Researcher: The target is a HicB-like antitoxin domain-containing protein from the Parcubacteria group: MKQLIHQRWFPIVVEKDEDGFFVAVNPSLAGCYSQGKTIEEALVNVQEATELCLESVDEKEASRDTQVSVHLIAA

The starting nanobody, numbered sequentially along its chain, is: EVQLVESGGGLVQPGRSLTLSCAASGFLSDSFRVGWYRQAPGKQRELVAAIFRGSLHYADSVKGRFTISRDNAKNSIYLQMNSLRPEDTALYYCAAKDIGGNGRRYWGQGTQVTVSS

The predicted pose of the binder on its target:
């Protein structure tokens, strides 16, 4: 099991669903998501999911530093 | 693609127990939040209990009395209801929501639980 060698920042998208759960997604990593009953809980849980997802990629990808920006569009 | 069928409802006296079962006919990966909802006459449907990746949530009104569990080998979700009260009377629904996919929610048809003297 790989450990994180470098801190890397990830954008996290959080939405509240109709059941009152906050669903948190890390769009930078495939299959990386979680939930909580508060935003804080959802963020803690998605951090754990992010760490697990990073264990499944190689060391070079796990330490990659990329520019990220977030934009809202209307449709 | 996922079908849910509830069973185990019935008429019981206050203080007694029931176990509800929900059999799923499609694969429920760990990406699914599974849970039980209930709707009493004249009220909105409410979440009773949910499980997602080992995290459990219960409505305050049922904490300590109800237990949700999931048996992946049997593709089934259970609700153990102890110390039943008349106010637990409702139509109980099993539901599954694909948190990791398109967010689609699947509902069962419901099983009636009636608690009365």
């Amino acid at each position: 099991m790989k450990q994180l060698i470098h801190q890397r920042w990830f954008p996290i998208v959080v939405e509240k669903d109709e059941d009152g759960f906050f669903v948190a997604v890390n769009p930078s990593l495939a299959g990386c998501y979680s939930q909580g009953k508060t935003i804080e809980e959802a963020l803690v849980n998605v951090q754990e999911a992010t760490e697990l997802c990073l264990e499944s990629v190689d060391e070079k990808e796990a330490s990659r530093d990329t520019q990220v920006s977030v934009h809202l569009i209307a449709a | 693609e996922v079908q849910l069928v509830e069973s185990g409802g019935g008429l019981v006296q206050p203080g007694r127990s029931l176990t509800l079962s929900c059999a799923a006919s499609g694969f429920l990966s760990d990406s699914f939040r599974v849970g039980w909802y209930r709707q009493a006459p004249g009220k909105q449907r409410e979440l009773v209990a949910a499980i997602f990746r080992g995290s459990l949530h219960y409505a305050d009104s049922v904490k300590g009395r109800f237990t949700i569990s999931r048996d992946n080998a049997k593709n089934s979700i259970y609700l153990q209801m102890n110390s039943l009260r008349p106010e637990d009377t409702a139509l109980y629904y099993c539901a599954a929501k694909d948190i990791g996919g398109n967010g689609r929610r699947y509902w069962g048809q419901g099983t009636q639980v009636t608690v009365s003297s």

Modeller: Every structure and outcome here reflects a computed view of the interface, not a laboratory measurement.

Researcher: Binder Gly100 in CDR3 grazes target Tyr33. Does the nanobody bind better with p.Gly100Phe?

Modeller: No, it is predicted to bind worse, and the start remains the running best. No reliable pose emerges; perhaps the loop needs glycine's small size or flexibility.

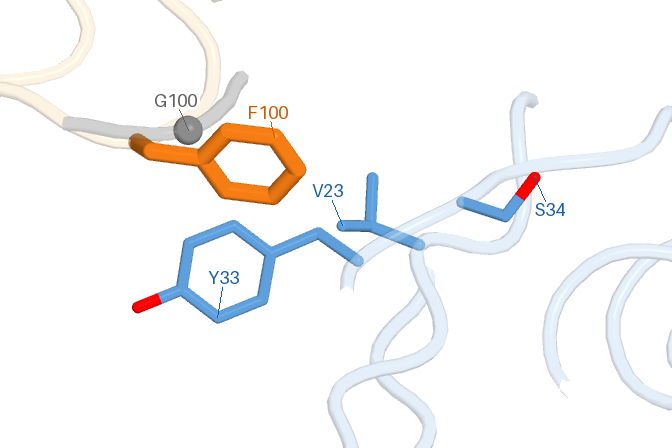
Replacement p.Gly100Phe with target Val23, Tyr33 and Ser34, showing the old side chain in gray, the new in orange and target residues in blue. Throughout, dashed lines are the polar contacts of just the one model drawn; the text follows the consensus of the predictions, so the two can differ.

Researcher: Binder His57 in CDR2 rests against target Phe21 and Lys37. What is the expected effect of p.His57Asn?

Modeller: It is expected to enhance binding and is carried forward. The smaller, polar asparagine touches the same residues, so the contacts don't explain the gain.

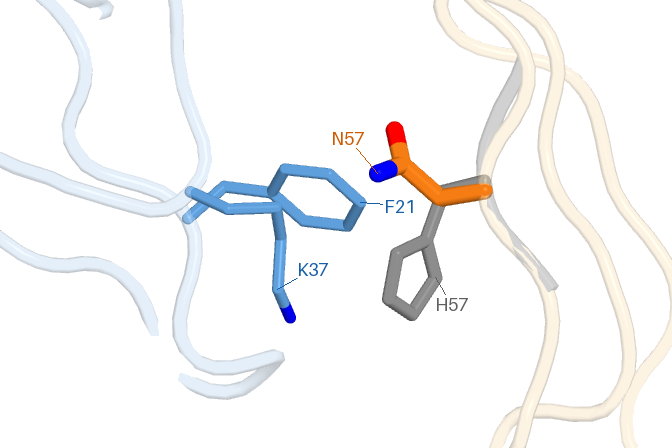
Replacement p.His57Asn with target Phe21 and Lys37.

Researcher: Binder Arg105 in CDR3 lies against target Glu18 and forms salt bridges with it and Asp19. Is p.Arg105Lys neutral for binding?

Modeller: No, it is predicted to be beneficial and joins the running best. Lysine gives up the packing but keeps the salt bridges. Its compact charged tip may suit this acidic loop better.

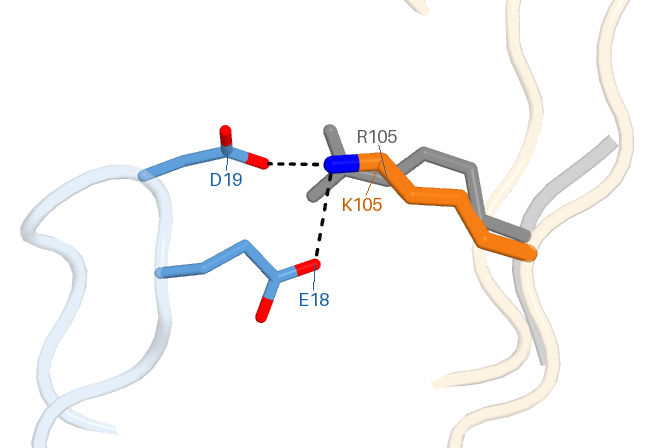
Replacement p.Arg105Lys with target Glu18 and Asp19.

Researcher: Binder Arg33 in CDR1 forms salt bridges with target Asp17 and Asp19, leans on Phe21 and hydrogen-bonds to Gln35. Tell me what p.Arg33Ser does to affinity.

Modeller: It lowers predicted affinity sharply. The candidate cannot be placed reliably, probably because serine is uncharged and too short to span those partners.

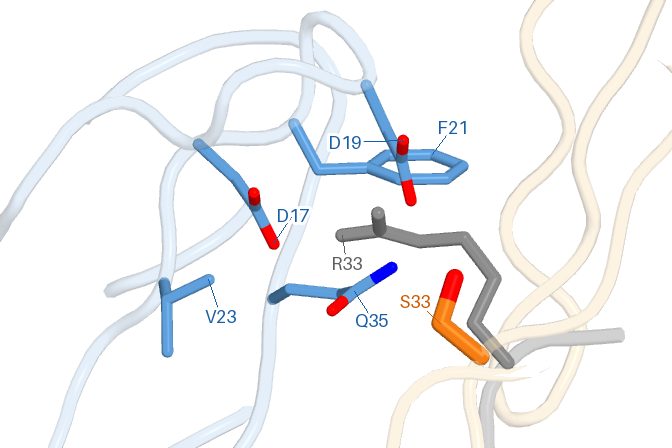
Replacement p.Arg33Ser with target Asp17, Asp19, Phe21, Val23 and Gln35.

Researcher: With binder Arg33 back among those partners, Ile99 in CDR3 touches target Val23. Is the candidate combining p.Arg33Lys and p.Ile99Tyr better than the running best?

Modeller: No, it is modelled as a far poorer binder, with no dependable pose. Lysine may lack arginine's reach and hydrogen bonding, or tyrosine may crowd target Val23; their effects cannot be separated.

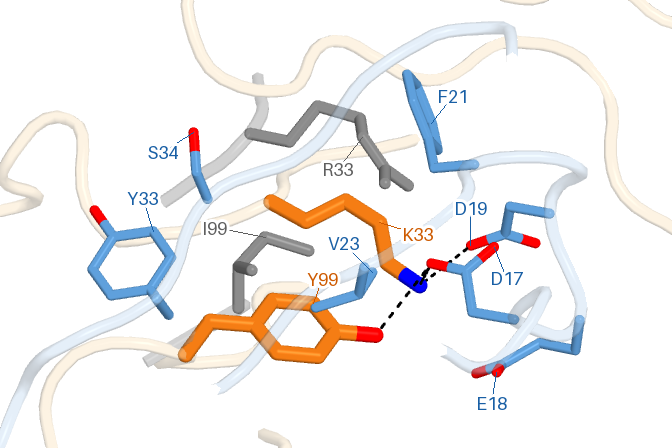
Replacements p.Arg33Lys and p.Ile99Tyr with target residues including Asp17, Asp19, Val23 and Tyr33.

Researcher: Does binding improve with p.Arg33Tyr, which replaces the binder arginine that pairs with target Asp17 and Asp19?

Modeller: No, predicted binding is much worse, and the pose is uncertain. An aromatic ring presumably cannot substitute for positive charge beside those aspartates.

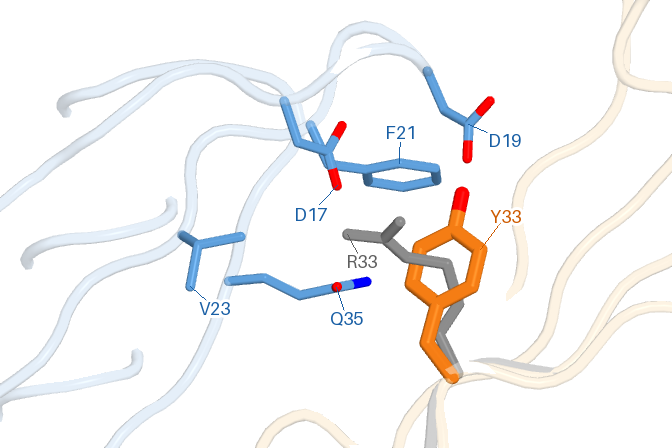
Replacement p.Arg33Tyr, overlaid on the earlier design's pose, with target Asp17, Asp19, Phe21, Val23 and Gln35.

Researcher: Binder Phe52 in CDR2 covers target Tyr33, Ser34 and Gln35, while binder Ile99 meets target Val23. What should I expect from p.Phe52Pro with p.Ile99Leu?

Modeller: Expect greatly diminished binding. No convincing complex emerges. Proline removes the aromatic surface and may distort CDR2, while leucine branches differently from isoleucine; either could contribute.

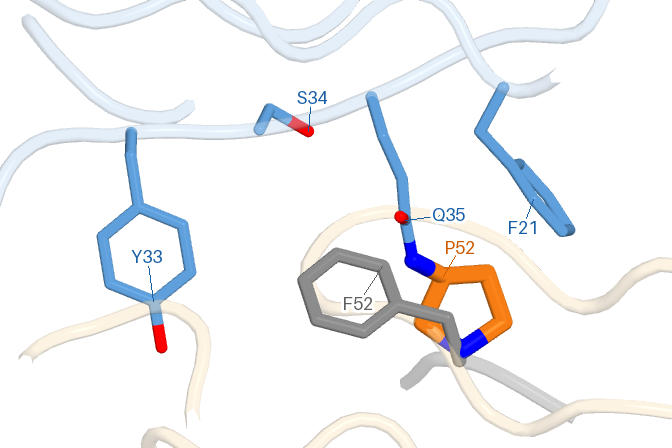
Replacement p.Phe52Pro with target Phe21, Tyr33, Ser34 and Gln35.

Researcher: Binder Ser31 in CDR1 sits against target Tyr33, and binder Leu56 in CDR2 has no consistent target contact. Are p.Ser31Gly and p.Leu56Pro together neutral?

Modeller: No, the pair is predicted to help binding, and both are kept. Gly31 only brushes the target tyrosine, and Pro56 gains no lasting contact. The contacts don't explain this; either replacement might favor a suitable loop shape.

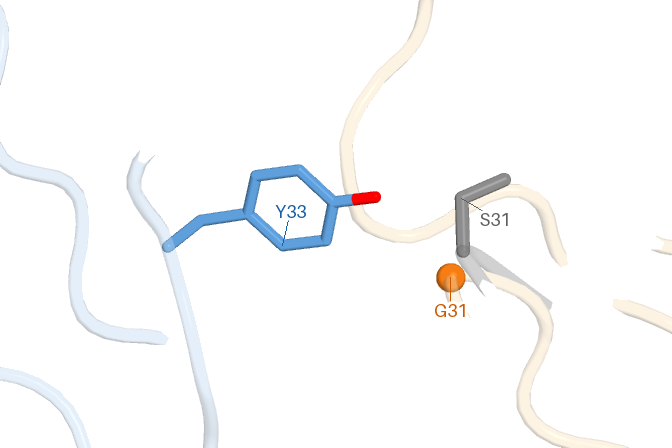
Replacement p.Ser31Gly with target Tyr33.

Researcher: Binder Val34 in CDR1 makes no regular target contact, while Arg53 in CDR2 hydrogen-bonds to the backbone of target Tyr33. Tell me what p.Val34Pro with p.Arg53Leu does to affinity.

Modeller: The pair lowers computed affinity and is dropped. Pro34 has no stable contact either, and Leu53 merely skims target Tyr33 and Ser34. Binder Asn57 also loses target Lys37, and binder Ile99 loses target Tyr33. The missing hydrogen bond or backbone strain from proline could be responsible.

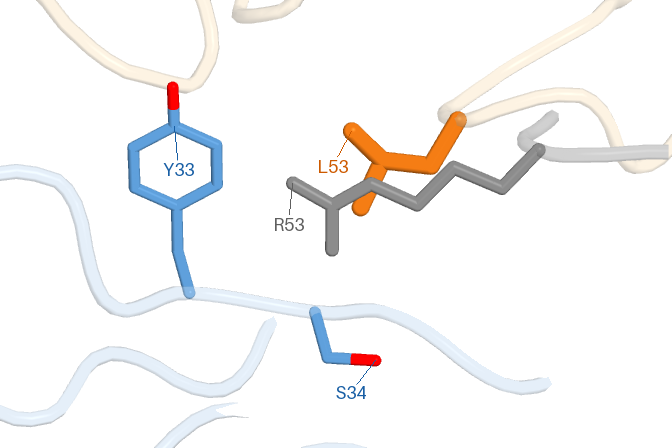
Replacement p.Arg53Leu with target Tyr33 and Ser34.

Researcher: Binder Arg33 still engages target Asp17, Asp19, Phe21 and Gln35. Is the p.Arg33Gln candidate a better binder than the running best?

Modeller: No, it is predicted to be far poorer. Glutamine preserves the packing against target Phe21 and the hydrogen bond to Gln35 but loses the salt bridges, suggesting that charge pairing is central here.

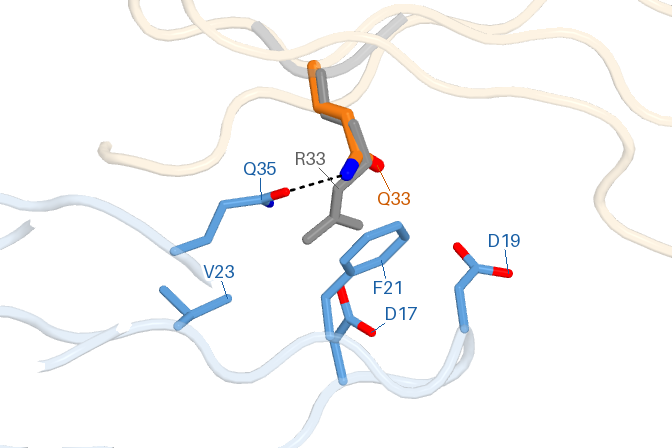
Replacement p.Arg33Gln with target Asp17, Asp19, Phe21, Val23 and Gln35.

Researcher: Binder Phe52 lies along the target strand from Tyr33 to Gln35. Does the nanobody bind better with p.Phe52Gln?

Modeller: No, modelled binding is worse. Glutamine retains only target Gln35, which binder Ile99 now touches too. A flexible polar chain probably covers this strand less well than a flat ring.

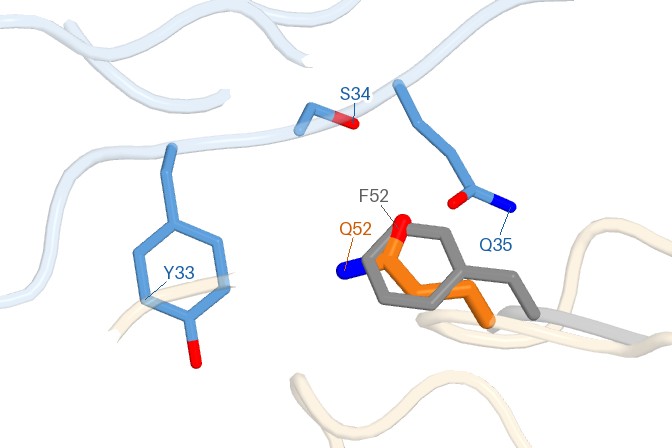
Replacement p.Phe52Gln with target Tyr33, Ser34 and Gln35.

Researcher: Binder Asn57 contacts target Phe21 and Lys37. What effect is expected from p.Asn57Pro?

Modeller: It is expected to diminish binding greatly. Proline keeps those partners, and binder Arg53 even adds packing and a hydrogen bond with target Tyr33, so contacts don't account for the loss. Proline's constrained backbone may fit poorly here.

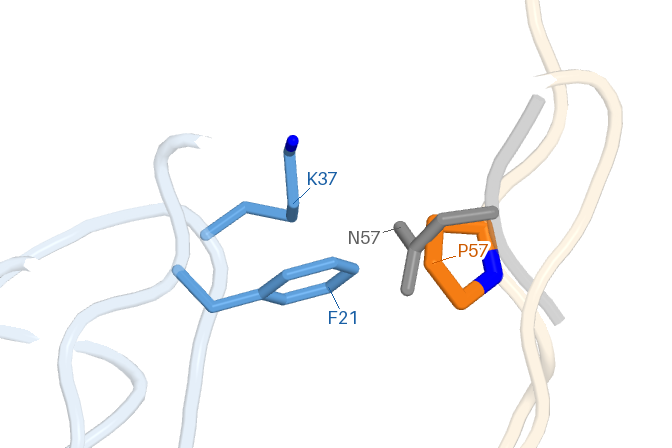
Replacement p.Asn57Pro with target Phe21 and Lys37.

Researcher: Binder Arg33 lies against target Phe21 while reaching Asp17, Asp19 and Gln35. Is p.Arg33Leu neutral?

Modeller: No, it is predicted to be highly detrimental, leaving no trustworthy pose. Leucine offers hydrophobic surface but presumably leaves the target's aspartates without a needed partner.

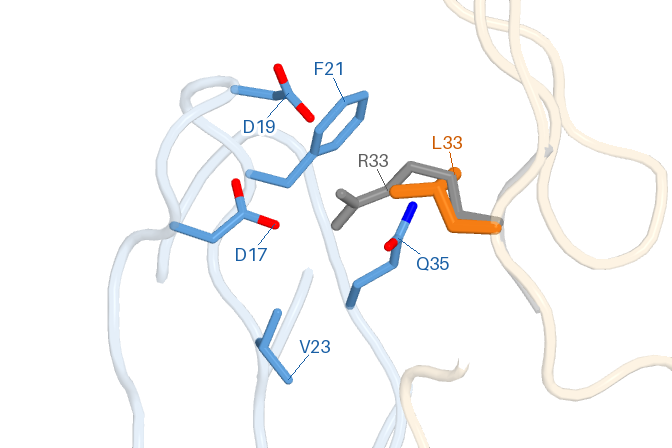
Replacement p.Arg33Leu, overlaid on the earlier design's pose, with target Asp17, Asp19, Phe21, Val23 and Gln35.

Researcher: Binder Gly31 and Gly100 each lightly touch target Tyr33. Tell me what p.Gly31Ile with p.Gly100Gln does to affinity.

Modeller: Together they lower predicted affinity steeply. Both new side chains press against target Tyr33, and binder Ile99 gains target Gln35. The added contact may come at the cost of loop shapes that glycine permits, though neither replacement can be singled out.

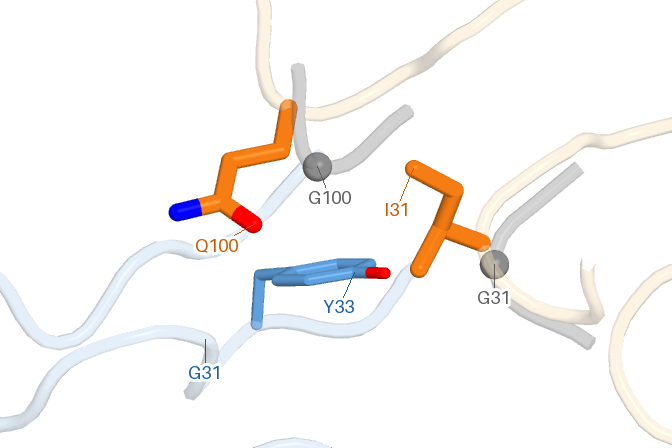
Replacements p.Gly31Ile and p.Gly100Gln with the target's own Gly31 and Tyr33.

Researcher: Binder Phe52 still spans target Tyr33, Ser34 and Gln35. Does the p.Phe52Met candidate beat the running best?

Modeller: No, it is modelled as a much poorer binder. Methionine keeps target Tyr33 and Gln35 but loses Ser34, while binder Arg53 gains packing against target Tyr33. Ring shape seems to matter beyond hydrophobicity, though the contacts don't explain why methionine fares worse than glutamine.

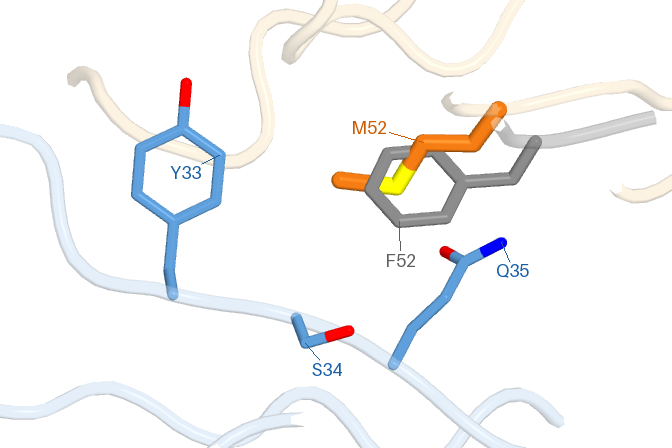
Replacement p.Phe52Met with target Tyr33, Ser34 and Gln35.

Researcher: Binder Ile99 nestles against target Val23 and Tyr33. Is binding better with p.Ile99Ser?

Modeller: No, it is predicted to be far worse. Serine keeps target Tyr33 but loses Val23, probably because it is too small and polar for this hydrophobic patch.

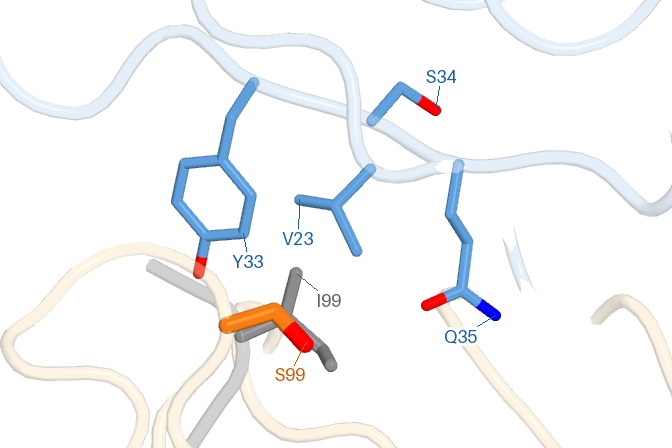
Replacement p.Ile99Ser with target Val23, Tyr33, Ser34 and Gln35.

Researcher: Which candidate ranks highest overall?

Modeller: The one carrying p.Ser31Gly, p.Leu56Pro, p.His57Asn and p.Arg105Lys. It is predicted to bind far better than the start, with moderate confidence in its interface. Its sequence is: EVQLVESGGGLVQPGRSLTLSCAASGFLSDGFRVGWYRQAPGKQRELVAAIFRGSPNYADSVKGRFTISRDNAKNSIYLQMNSLRPEDTALYYCAAKDIGGNGRKYWGQGTQVTVSS

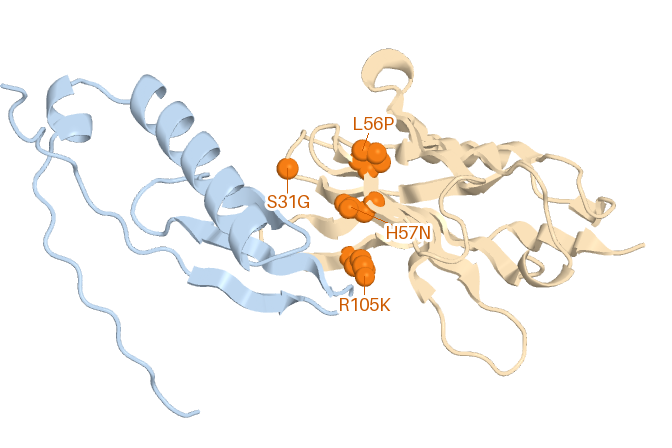
The whole final complex, with the target pale blue, the binder pale orange and side chains that differ from the start as orange spheres.

Researcher: What does this target want from a binder?

Modeller: The predictions favor positive charge facing target Asp17, Glu18 and Asp19, supplied by binder Arg33, Lys97 and Lys105, with binder Tyr37 hydrogen-bonding to target Asp19. Arginine is preferred at binder position 33, and lysine over arginine at 105.

Along the target's strands, they favor binder Phe52's aromatic ring over target Tyr33 to Gln35, hydrophobic binder Ile99 against target Val23 and Tyr33, and possibly binder Arg53's hydrogen bond to the target backbone. Binder Leu47, Ala50 and the compact Asn57 surround target Phe21.

They disfavor removing binder Arg33's charge, Phe52's ring or Ile99's hydrophobic bulk, and placing proline at 57. Glycine looks safest at binder positions 31 and 100, although the evidence for 31, like that for proline at 56, comes only from paired replacements.